# Tuning a nanobody against a DUF4176 protein

A glutamate on one strand of the target sat where CDR1 and CDR2 of the starting nanobody converged, in a site that mixed acidic side chains with hydrophobic ones. The target was a DUF4176 domain-containing protein from Bacillota, possibly a single domain of it. Nothing here was measured: every structure and every effect on binding was computed.

Target sequence: MIPLEMPSLLPLGSVVTLKEGSKRIMIIGRLQRDKQTGEWFDYAAVLWPEGLIRSDRVFLFNQEDIRLIHFIGLQDRYEFEFRSVLEEKWKELEQEDKQ

Starting nanobody: QVQLQESGGGLVQPGGSLRLSCAASGFTIRKRRMYWVRQAPGEGREWVSVIGPSGTRTYYADSVKGRFTIARDNVKNTLYLLMDSLKSDDTAVYYCAASTGQPGMRGASYHWGQGTQVTVSS

Modelled complex:
Amino acid sequence: MIPLEMPSLLPLGSVVTLKEGSKRIMIIGRLQRDKQTGEWFDYAAVLWPEGLIRSDRVFLFNQEDIRLIHFIGLQDRYEFEFRSVLEEKWKELEQEDKQ
Amino acid sequence: QVQLQESGGGLVQPGGSLRLSCAASGFTIRKRRMYWVRQAPGEGREWVSVIGPSGTRTYYADSVKGRFTIARDNVKNTLYLLMDSLKSDDTAVYYCAASTGQPGMRGASYHWGQGTQVTVSS
Repeated sequence: MIPLEMPSLLPLGSVVTLKEGSKRIMIIGRLQRDKQTGEWFDYAAVLWPEGLIRSDRVFLFNQEDIRLIHFIGLQDRYEFEFRSVLEEKWKELEQEDKQ
Repeated sequence: QVQLQESGGGLVQPGGSLRLSCAASGFTIRKRRMYWVRQAPGEGREWVSVIGPSGTRTYYADSVKGRFTIARDNVKNTLYLLMDSLKSDDTAVYYCAASTGQPGMRGASYHWGQGTQVTVSS
């Protein structure tokens, strides 16, 4: 059982609702960059259960934007190992922004 | 009607400072990502800085990092850009922008201001 207040990234397949919306969305990417603005986001997601019907319907958001977690995706040894890689990169990006 | 109006631009010497303001009317900036974007003559747009809805997340283009500071005042419904150590390369029209929804990988929409000219001359 993973605590809801954990400081780490949610796994792929997690389903959430954002503070600014009512629809459920499923996380399909982590540590994503908005190529237009250069801004980094914790997550990219698509509508649940529709999925990636249109490539221009991907939501970018951060941990603080989440209102409710409906489902936490698969967490196994492989996911934890990759999550660690992502979180190391995340720390590096935060240091660059503080410079 | 939705409007963003920039002010505070002008002529300044290299090494000088300016504070740009962007007053929003017809909507609240409270829950929106807010941006400063600049365009120099003959060049494309450069996304200079962004501040998230809570104000805790900020990002800066490498060209301005350490010299510019983005800030928001949700009570006054106003966005700011504090520009220090100005260089001639900072000469541009500076635009304020507000996101109109969650950012996506394609086709993000924004409300745009009219722009304010900043000129840094030696």

Numbering runs sequentially along each chain, with no antibody scheme. Each step began from the best design so far, called the baseline.

## CDR2 beside target Glu39 and Trp40

Step 1 changed binder Tyr59 to Asp. The tyrosine, in CDR2, had rested against target Glu39, Trp40 and Asp97. The substitution was predicted to be affinity-lowering and was dropped. No reliable pose emerged, but a carboxylate placed near two acidic target residues would plausibly be repelled.

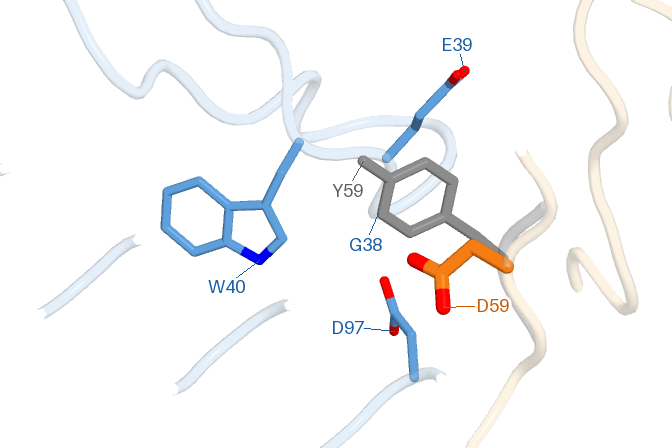
Binder Tyr59 to Asp, overlaid on the earlier pose, with the old side chain gray, the new one orange and target Gly38, Glu39, Trp40 and Asp97 blue. Throughout, dashed lines are the polar contacts of just the one model drawn; only those that persist from model to model count as bonds in the text.

Step 2 combined binder Tyr59 to Ile with Tyr110 to Arg. Tyr59 had the same neighbors as before, while Tyr110, in CDR3, only grazed target Gln36 and Thr37. After these substitutions, the predicted affinity was lower, so the starting design remained the baseline. The variant could not be placed with confidence, and neither change could be blamed alone.

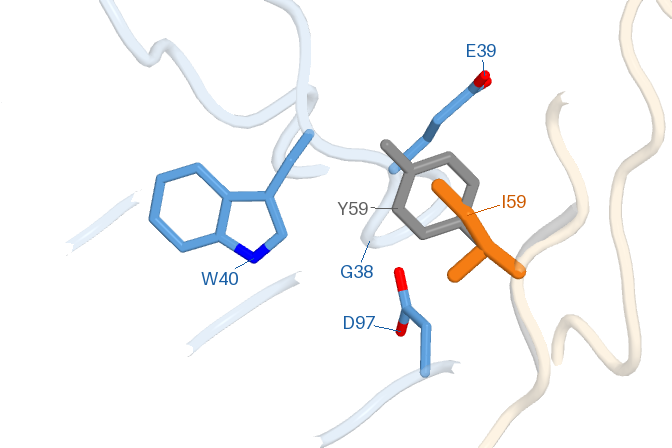
Binder Tyr59 to Ile, overlaid on the earlier pose near target Glu39, Trp40 and Asp97.

## The strands bearing target Phe41 and Leu60

Step 3 changed binder Gly104 to Val in CDR3, where the glycine had scarcely reached target Asp34, Val58 and Leu60. With valine there, affinity was expected to increase, and the variant became the baseline.

Val104 formed a backbone-to-backbone hydrogen bond with target Leu60. Its neighbors shifted too: binder Pro103 moved from target Phe41 to Leu18 and Phe59, and binder Gln102 from target Leu18 to Glu20. Binder Tyr59 lost its packing against target Glu39. A beta-branched residue favors an extended backbone far more than glycine does, which may have helped the loop pair with the target strand.

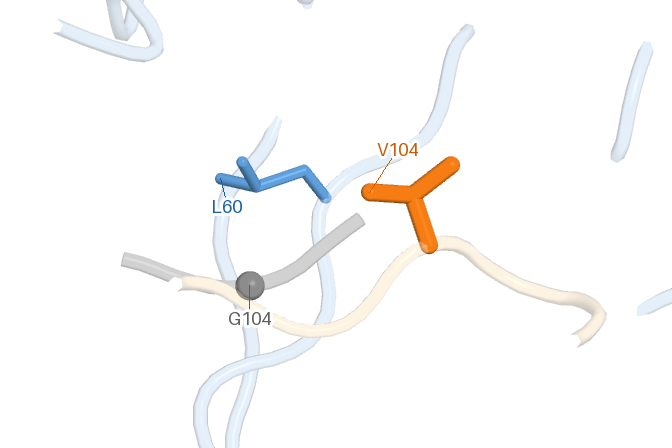
Binder Gly104 to Val beside target Leu60, with the old binder overlaid on the new pose.

Step 4 paired binder Arg33 to His, in CDR1, with Tyr59 to Thr. The arginine had formed a salt bridge with target Glu39 and leaned on Phe41. The tyrosine by then touched target Gly38 and hydrogen-bonded to the target's own Arg33. The pair was predicted to leave the nanobody better able to bind, and both were carried forward.

His33 hydrogen-bonded to target Glu39 and packed against both Glu39 and Phe41, while Thr59 only brushed target Gly38 and Asp97. Binder Val104 also gained contact with target Phe41. A compact ring that can both pack and donate a hydrogen bond may suit this spot, although the two substitutions were not separated.

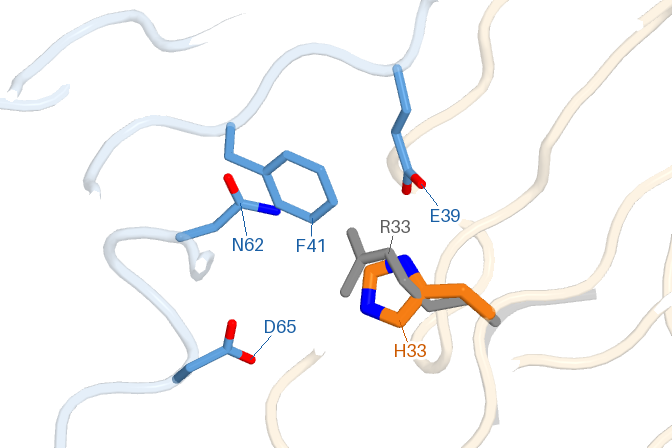
Binder Arg33 to His, with target Glu39, Phe41, Asn62 and Asp65.

## Around target Val58 and Asp42

Step 5 changed binder Arg106 to Lys in CDR3. The arginine had hydrogen-bonded to target Gln32, paired its backbone with Val58, and lain against Val58 and Leu60. Next to the baseline, the variant was modelled as binding worse and was set aside. Lysine kept the backbone bond and the packing but lost the bond to Gln32, so it probably gave up a contact while adding nothing in return.

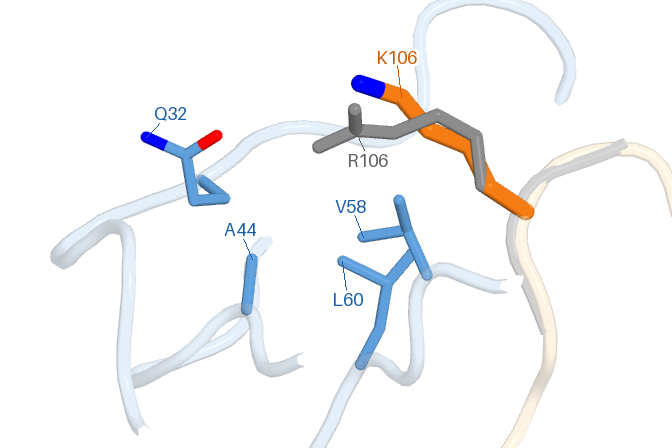
Binder Arg106 to Lys, with target Gln32, Val58 and Leu60.

Step 6 changed binder Arg57 to Lys in CDR2. This arginine had formed salt bridges with target Asp42 and Glu64, and both hydrogen-bonded to and packed against Asn62. The computed outcome against the baseline was a large loss, and arginine stayed. The variant had no dependable pose. Since lysine kept the charge, the likely difference was arginine's longer reach and its flat guanidinium group, which can engage several partners at once.

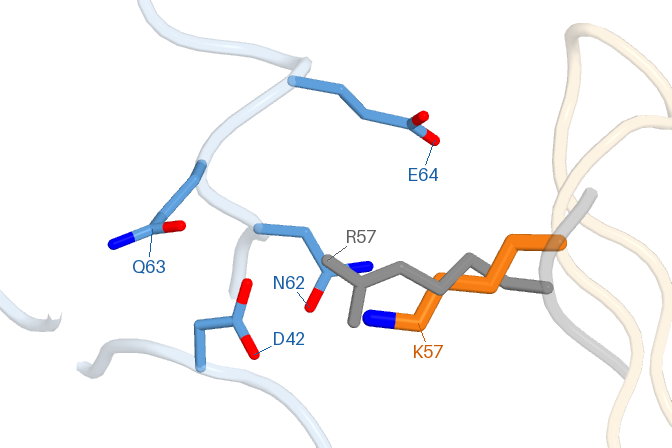
Binder Arg57 to Lys, with target Asp42, Asn62 and Glu64.

Step 7 changed binder Met105 to Asp in CDR3, where methionine had packed against the target's Arg57 and Phe59. The substitution was predicted to be strongly affinity-lowering and was discarded. No convincing complex resulted. A short, charged side chain was presumably a poor replacement for a flexible hydrophobic one beside an aromatic ring, even with a target arginine nearby.

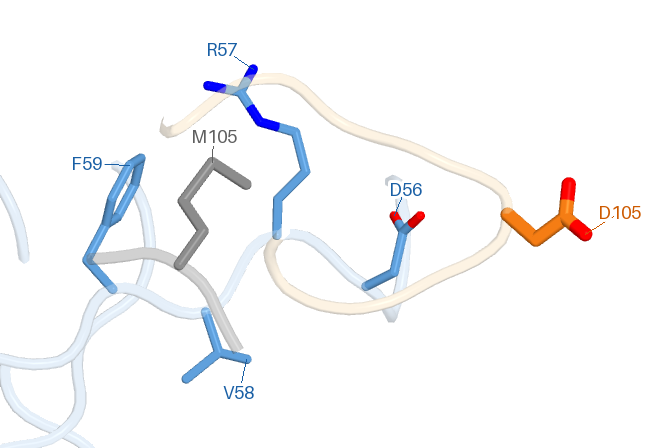
Binder Met105 to Asp, overlaid on the earlier pose near target Asp56, Arg57 and Phe59.

Step 8 combined binder His33 to Ser with Val104 to Ala. Both old residues had touched target Phe41, with His33 also engaging target Glu39 and Val104 the backbone of target Leu60. After these substitutions, the computed affinity was far lower, and neither was kept.

The hydrogen bonds to Glu39 and Leu60 survived, but the packing at both positions vanished, as did the salt bridge from binder Arg57 to target Glu64. This suggested that hydrogen bonds alone were insufficient without side-chain bulk over Phe41.

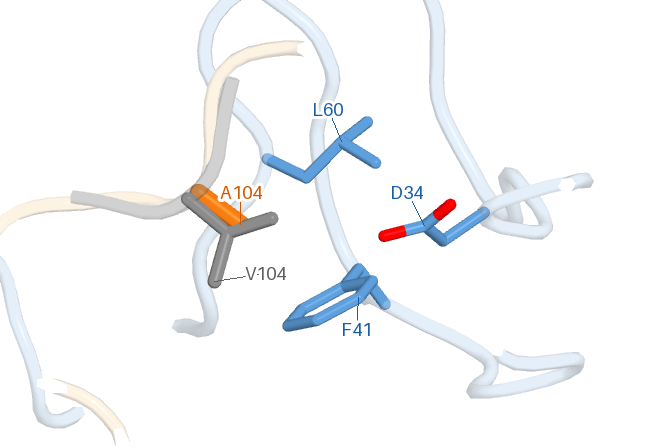
Binder Val104 to Ala, with target Asp34, Phe41 and Leu60.

Step 9 paired binder Arg57 to Asn with Val104 to Glu. The arginine had held target Asp42, Asn62 and Glu64, and the valine target Phe41 and Leu60. With both changes, affinity was expected to fall sharply, so the baseline stood. There was no trustworthy pose to inspect. Removing a positive charge from an acidic patch and putting a negative one on a hydrophobic surface could each have hurt.

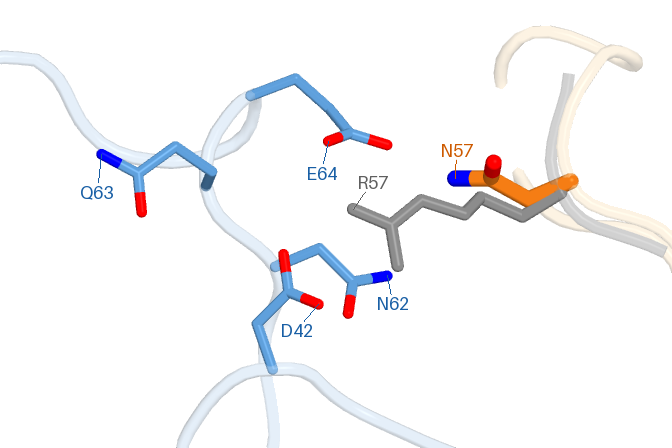
Binder Arg57 to Asn, overlaid on the earlier pose near target Asp42, Asn62 and Glu64.

## CDR2 and CDR3 across the target strands

Step 10 combined binder Gly52 to Asn, in CDR2, with Arg106 to Val. The glycine had made no lasting target contact, while the arginine had engaged target Gln32, Val58 and Leu60. The variant was predicted to be better able to bind, and it became the baseline.

Asn52 hydrogen-bonded to target Glu64, as binder Thr56 now did, and binder Lys65 in the framework gained a salt bridge with target Glu96. Val106 retained the backbone bond to target Val58 and the packing against Val58 and Leu60. The Gln32 bond was therefore dispensable in this setting. The new polar contacts may have compensated, or valine may have suited the strand pairing; this step could not distinguish the two.

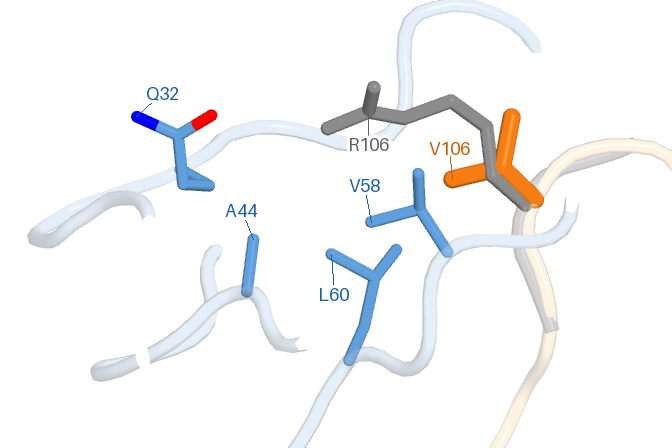
Binder Arg106 to Val, with target Gln32, Val58 and Leu60.

Step 11 changed binder Thr59 to Tyr and, in CDR3, Pro103 to Ile. The threonine had only skimmed target Gly38, Trp40 and Asp97, and the proline had sat against target Leu18 and Phe59. Next to the baseline, the variant was modelled as binding about equally well and was not adopted.

Ile103 kept proline's partners. Tyr59 packed against target Glu39, Trp40 and Asp97 and hydrogen-bonded to the Trp40 backbone. However, binder Asn52 and Thr56 let go of target Glu64, and binder Lys65 of target Glu96, so gains and losses may have cancelled.

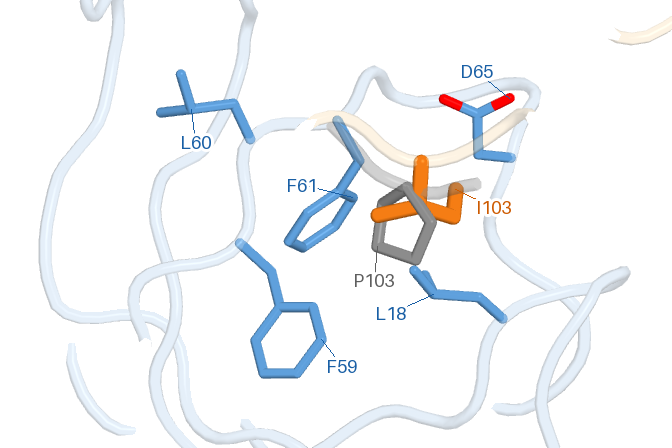
Binder Pro103 to Ile, with target Leu18, Phe59 and Phe61.

Step 12 paired binder Thr59 to Tyr with Thr100 to Ala. Thr59 had made only its glancing contacts, and Thr100, in CDR3, had no steady partner. The predicted outcome was roughly a wash, leaving the baseline unchanged. Ala100 found no partner either. Tyr59 packed against target Glu39 and Trp40 and bonded to the Trp40 backbone, but the same links to target Glu64 and Glu96 disappeared, suggesting a similar trade.

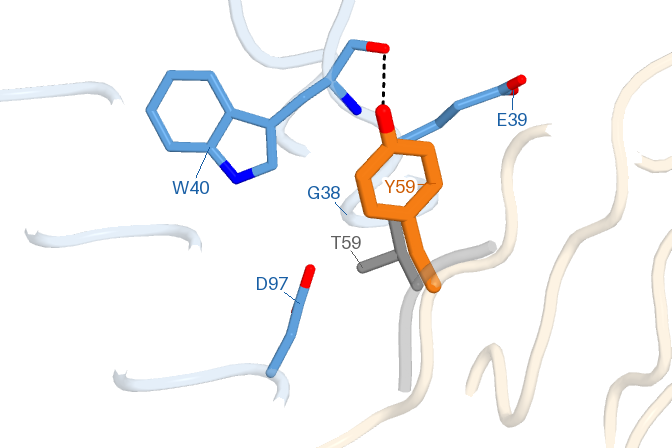
Binder Thr59 to Tyr, with target Gly38, Glu39, Trp40 and Asp97.

Step 13 changed binder Arg57 to Asn alone. In this baseline, the arginine had bridged to target Asp42 and both bonded to and rested against Asn62. The substitution was computed to be strongly affinity-lowering and was rejected. No credible pose was found. Asparagine probably lacked both the charge and the length needed, and it did this damage without the glutamate that accompanied it in step 9.

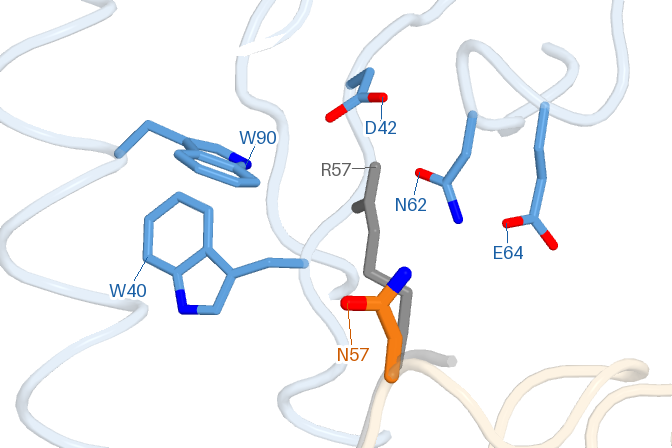
Binder Arg57 to Asn, overlaid on the earlier pose near target Trp40, Asp42, Asn62 and Trp90.

Step 14 changed binder Thr59 to Tyr alone, replacing the light touch on target Gly38, Trp40 and Asp97. Afterward, the predicted affinity was about the same, and threonine stayed. Tyrosine again packed against target Glu39 and Trp40 and bonded to the Trp40 backbone, while binder Lys65 lost its bridge to target Glu96. The ring's extra contacts apparently brought no net benefit.

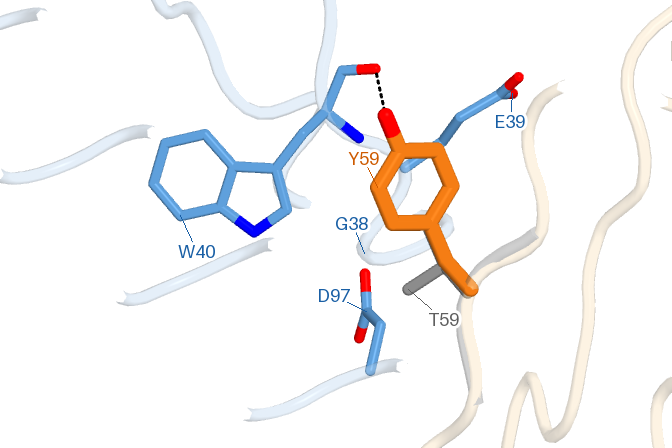
Binder Thr59 to Tyr beside target Glu39, Trp40 and Asp97.

Step 15 combined binder Pro103 to Ile with Gly107 to Asn, both in CDR3. The proline had touched target Leu18 and Phe59, and the glycine had made no persistent contact. With this pair, affinity was expected to stay roughly put, and neither was carried forward. Ile103 covered target Leu18, Glu20 and Phe59, Asn107 just reached target Asp56, and binder Thr56 lost its bond to target Glu64. Position 103 seemed to accept either nonpolar side chain.

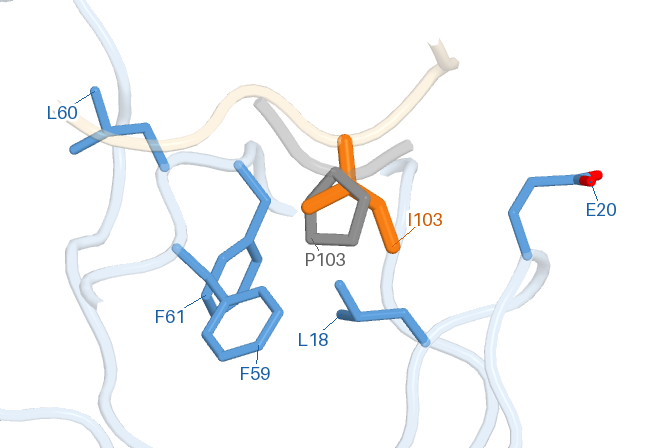
Binder Pro103 to Ile, with target Leu18, Glu20 and Phe59.

## Around target Glu64, Thr37 and Glu20

Step 16 changed binder Ser54 to His and Arg57 to Tyr, both in CDR2. The serine had hydrogen-bonded to target Glu64, and the arginine had held target Asp42 and Asn62. The variant was predicted to be far less able to bind and was dropped. Its pose was uncertain. Loss of the arginine could have sufficed, given the earlier replacements, so the histidine's effect remained unknown.

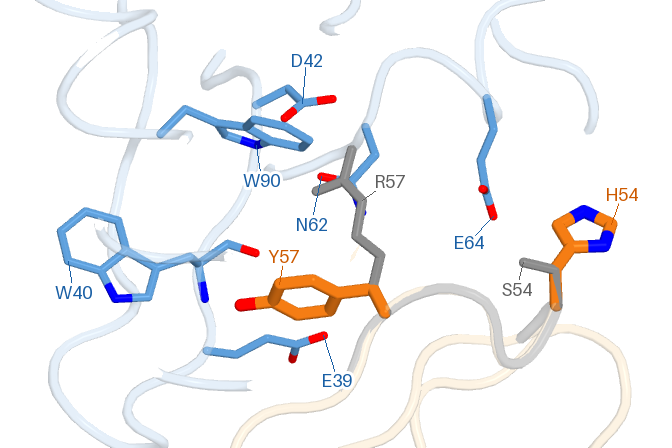
Binder Arg57 to Tyr and Ser54 to His, overlaid on the earlier pose near target Asp42, Asn62 and Glu64.

Step 17 changed binder Thr56 to Ser in CDR2, where threonine had hydrogen-bonded to target Glu64. The variant was modelled as binding about as well as the baseline, which was retained. Serine made the same bond, suggesting that threonine's methyl group contributed little.

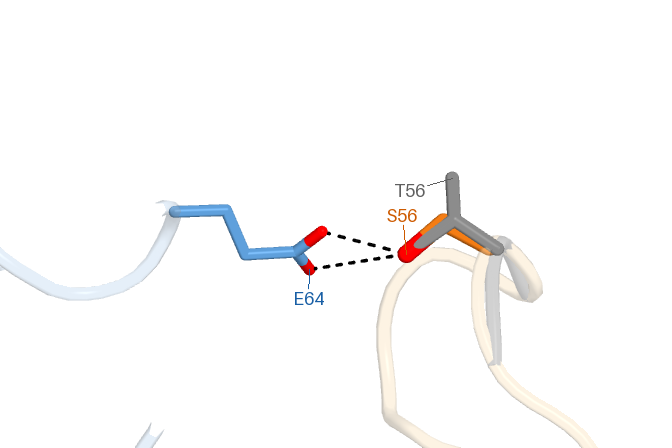
Binder Thr56 to Ser beside target Glu64.

Step 18 paired binder Ser54 to Met with Tyr110 to Thr. The serine had bonded to target Glu64, and the tyrosine by then lay against target Thr37. The computed outcome was a large loss, and both were discarded. No pose could be assigned reliably. Methionine lacks serine's hydroxyl and threonine lacks tyrosine's reach, so either or both may have been responsible.

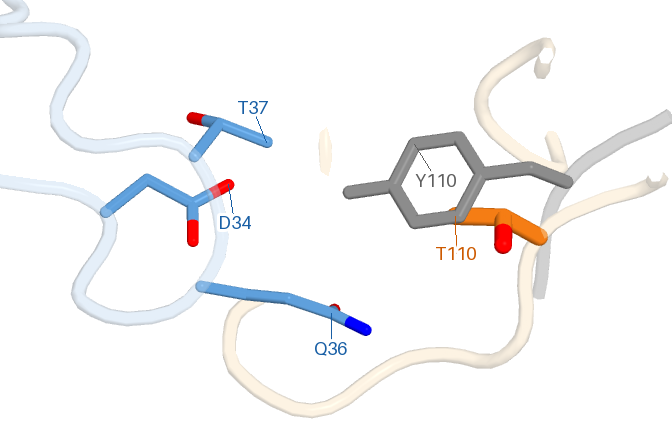
Binder Tyr110 to Thr, with target Asp34, Gln36 and Thr37.

Step 19 combined binder Thr56 to Ser with Gln102 to Asp. The threonine had bonded to target Glu64, and the glutamine, in CDR3, had rested against target Glu20. The pair was predicted to be affinity-lowering and was not kept. Ser56 now hardly reached Glu64, while Asp102 stayed against Glu20, bringing two negative charges together. Since the serine alone had been about neutral, that repulsion was the likelier cause.

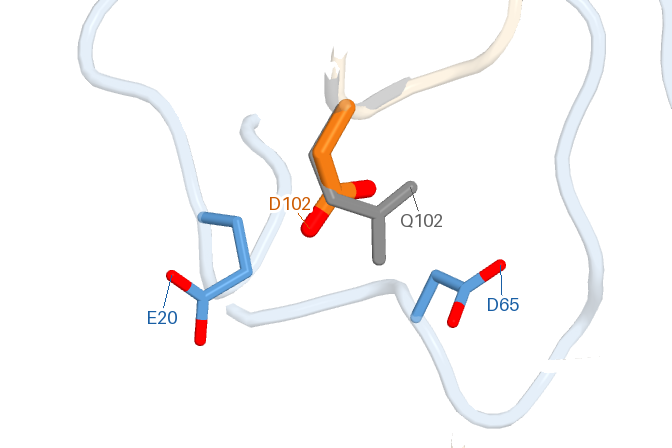
Binder Gln102 to Asp, with target Glu20 and Asp65.

## The whole interface

The best design was the one from step 10, carrying Arg33 to His, Gly52 to Asn, Tyr59 to Thr, Gly104 to Val and Arg106 to Val. It was predicted to bind far better than the start, with moderate confidence in the modelled interface.

Final nanobody: QVQLQESGGGLVQPGGSLRLSCAASGFTIRKRHMYWVRQAPGEGREWVSVINPSGTRTTYADSVKGRFTIARDNVKNTLYLLMDSLKSDDTAVYYCAASTGQPVMVGASYHWGQGTQVTVSS

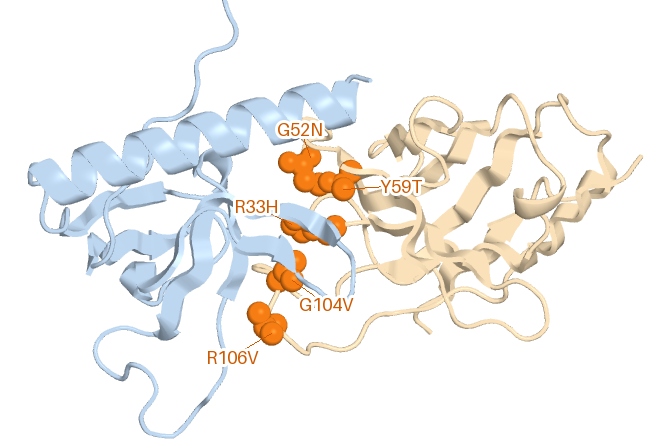
The final complex, with the target pale blue, the binder pale orange and side chains that differ from the start as orange spheres.

The predictions favored a CDR3 that paired its backbone with target Val58 and Leu60 and covered the surrounding hydrophobic surface. That meant Pro or Ile at binder position 103, Val at 104, Met at 105 and, alongside Asn52, Val at 106. In CDR1, His33 supplied both packing and a hydrogen bond at target Glu39 and Phe41, though its gain came jointly with Thr59.

Toward the target's acidic residues, the predictions favored positive charges and hydrogen-bond donors. Binder Arg57, facing target Asp42 and Asn62, was the clearest requirement, with even lysine faring far worse. Small polar side chains at binder positions 52, 54 and 56 served target Glu64, while binder Lys31 paired with target Glu20 and binder Lys65 with target Glu96 and Asp97. Binder position 56 accepted Thr or Ser, and position 59 Thr or Tyr. On the binder, the predictions argued against replacing Arg57, putting Lys at 106, shrinking 33 and 104 together, swapping Ser54 and Tyr110 for Met and Thr, and introducing Asp at 59, 105 or probably 102.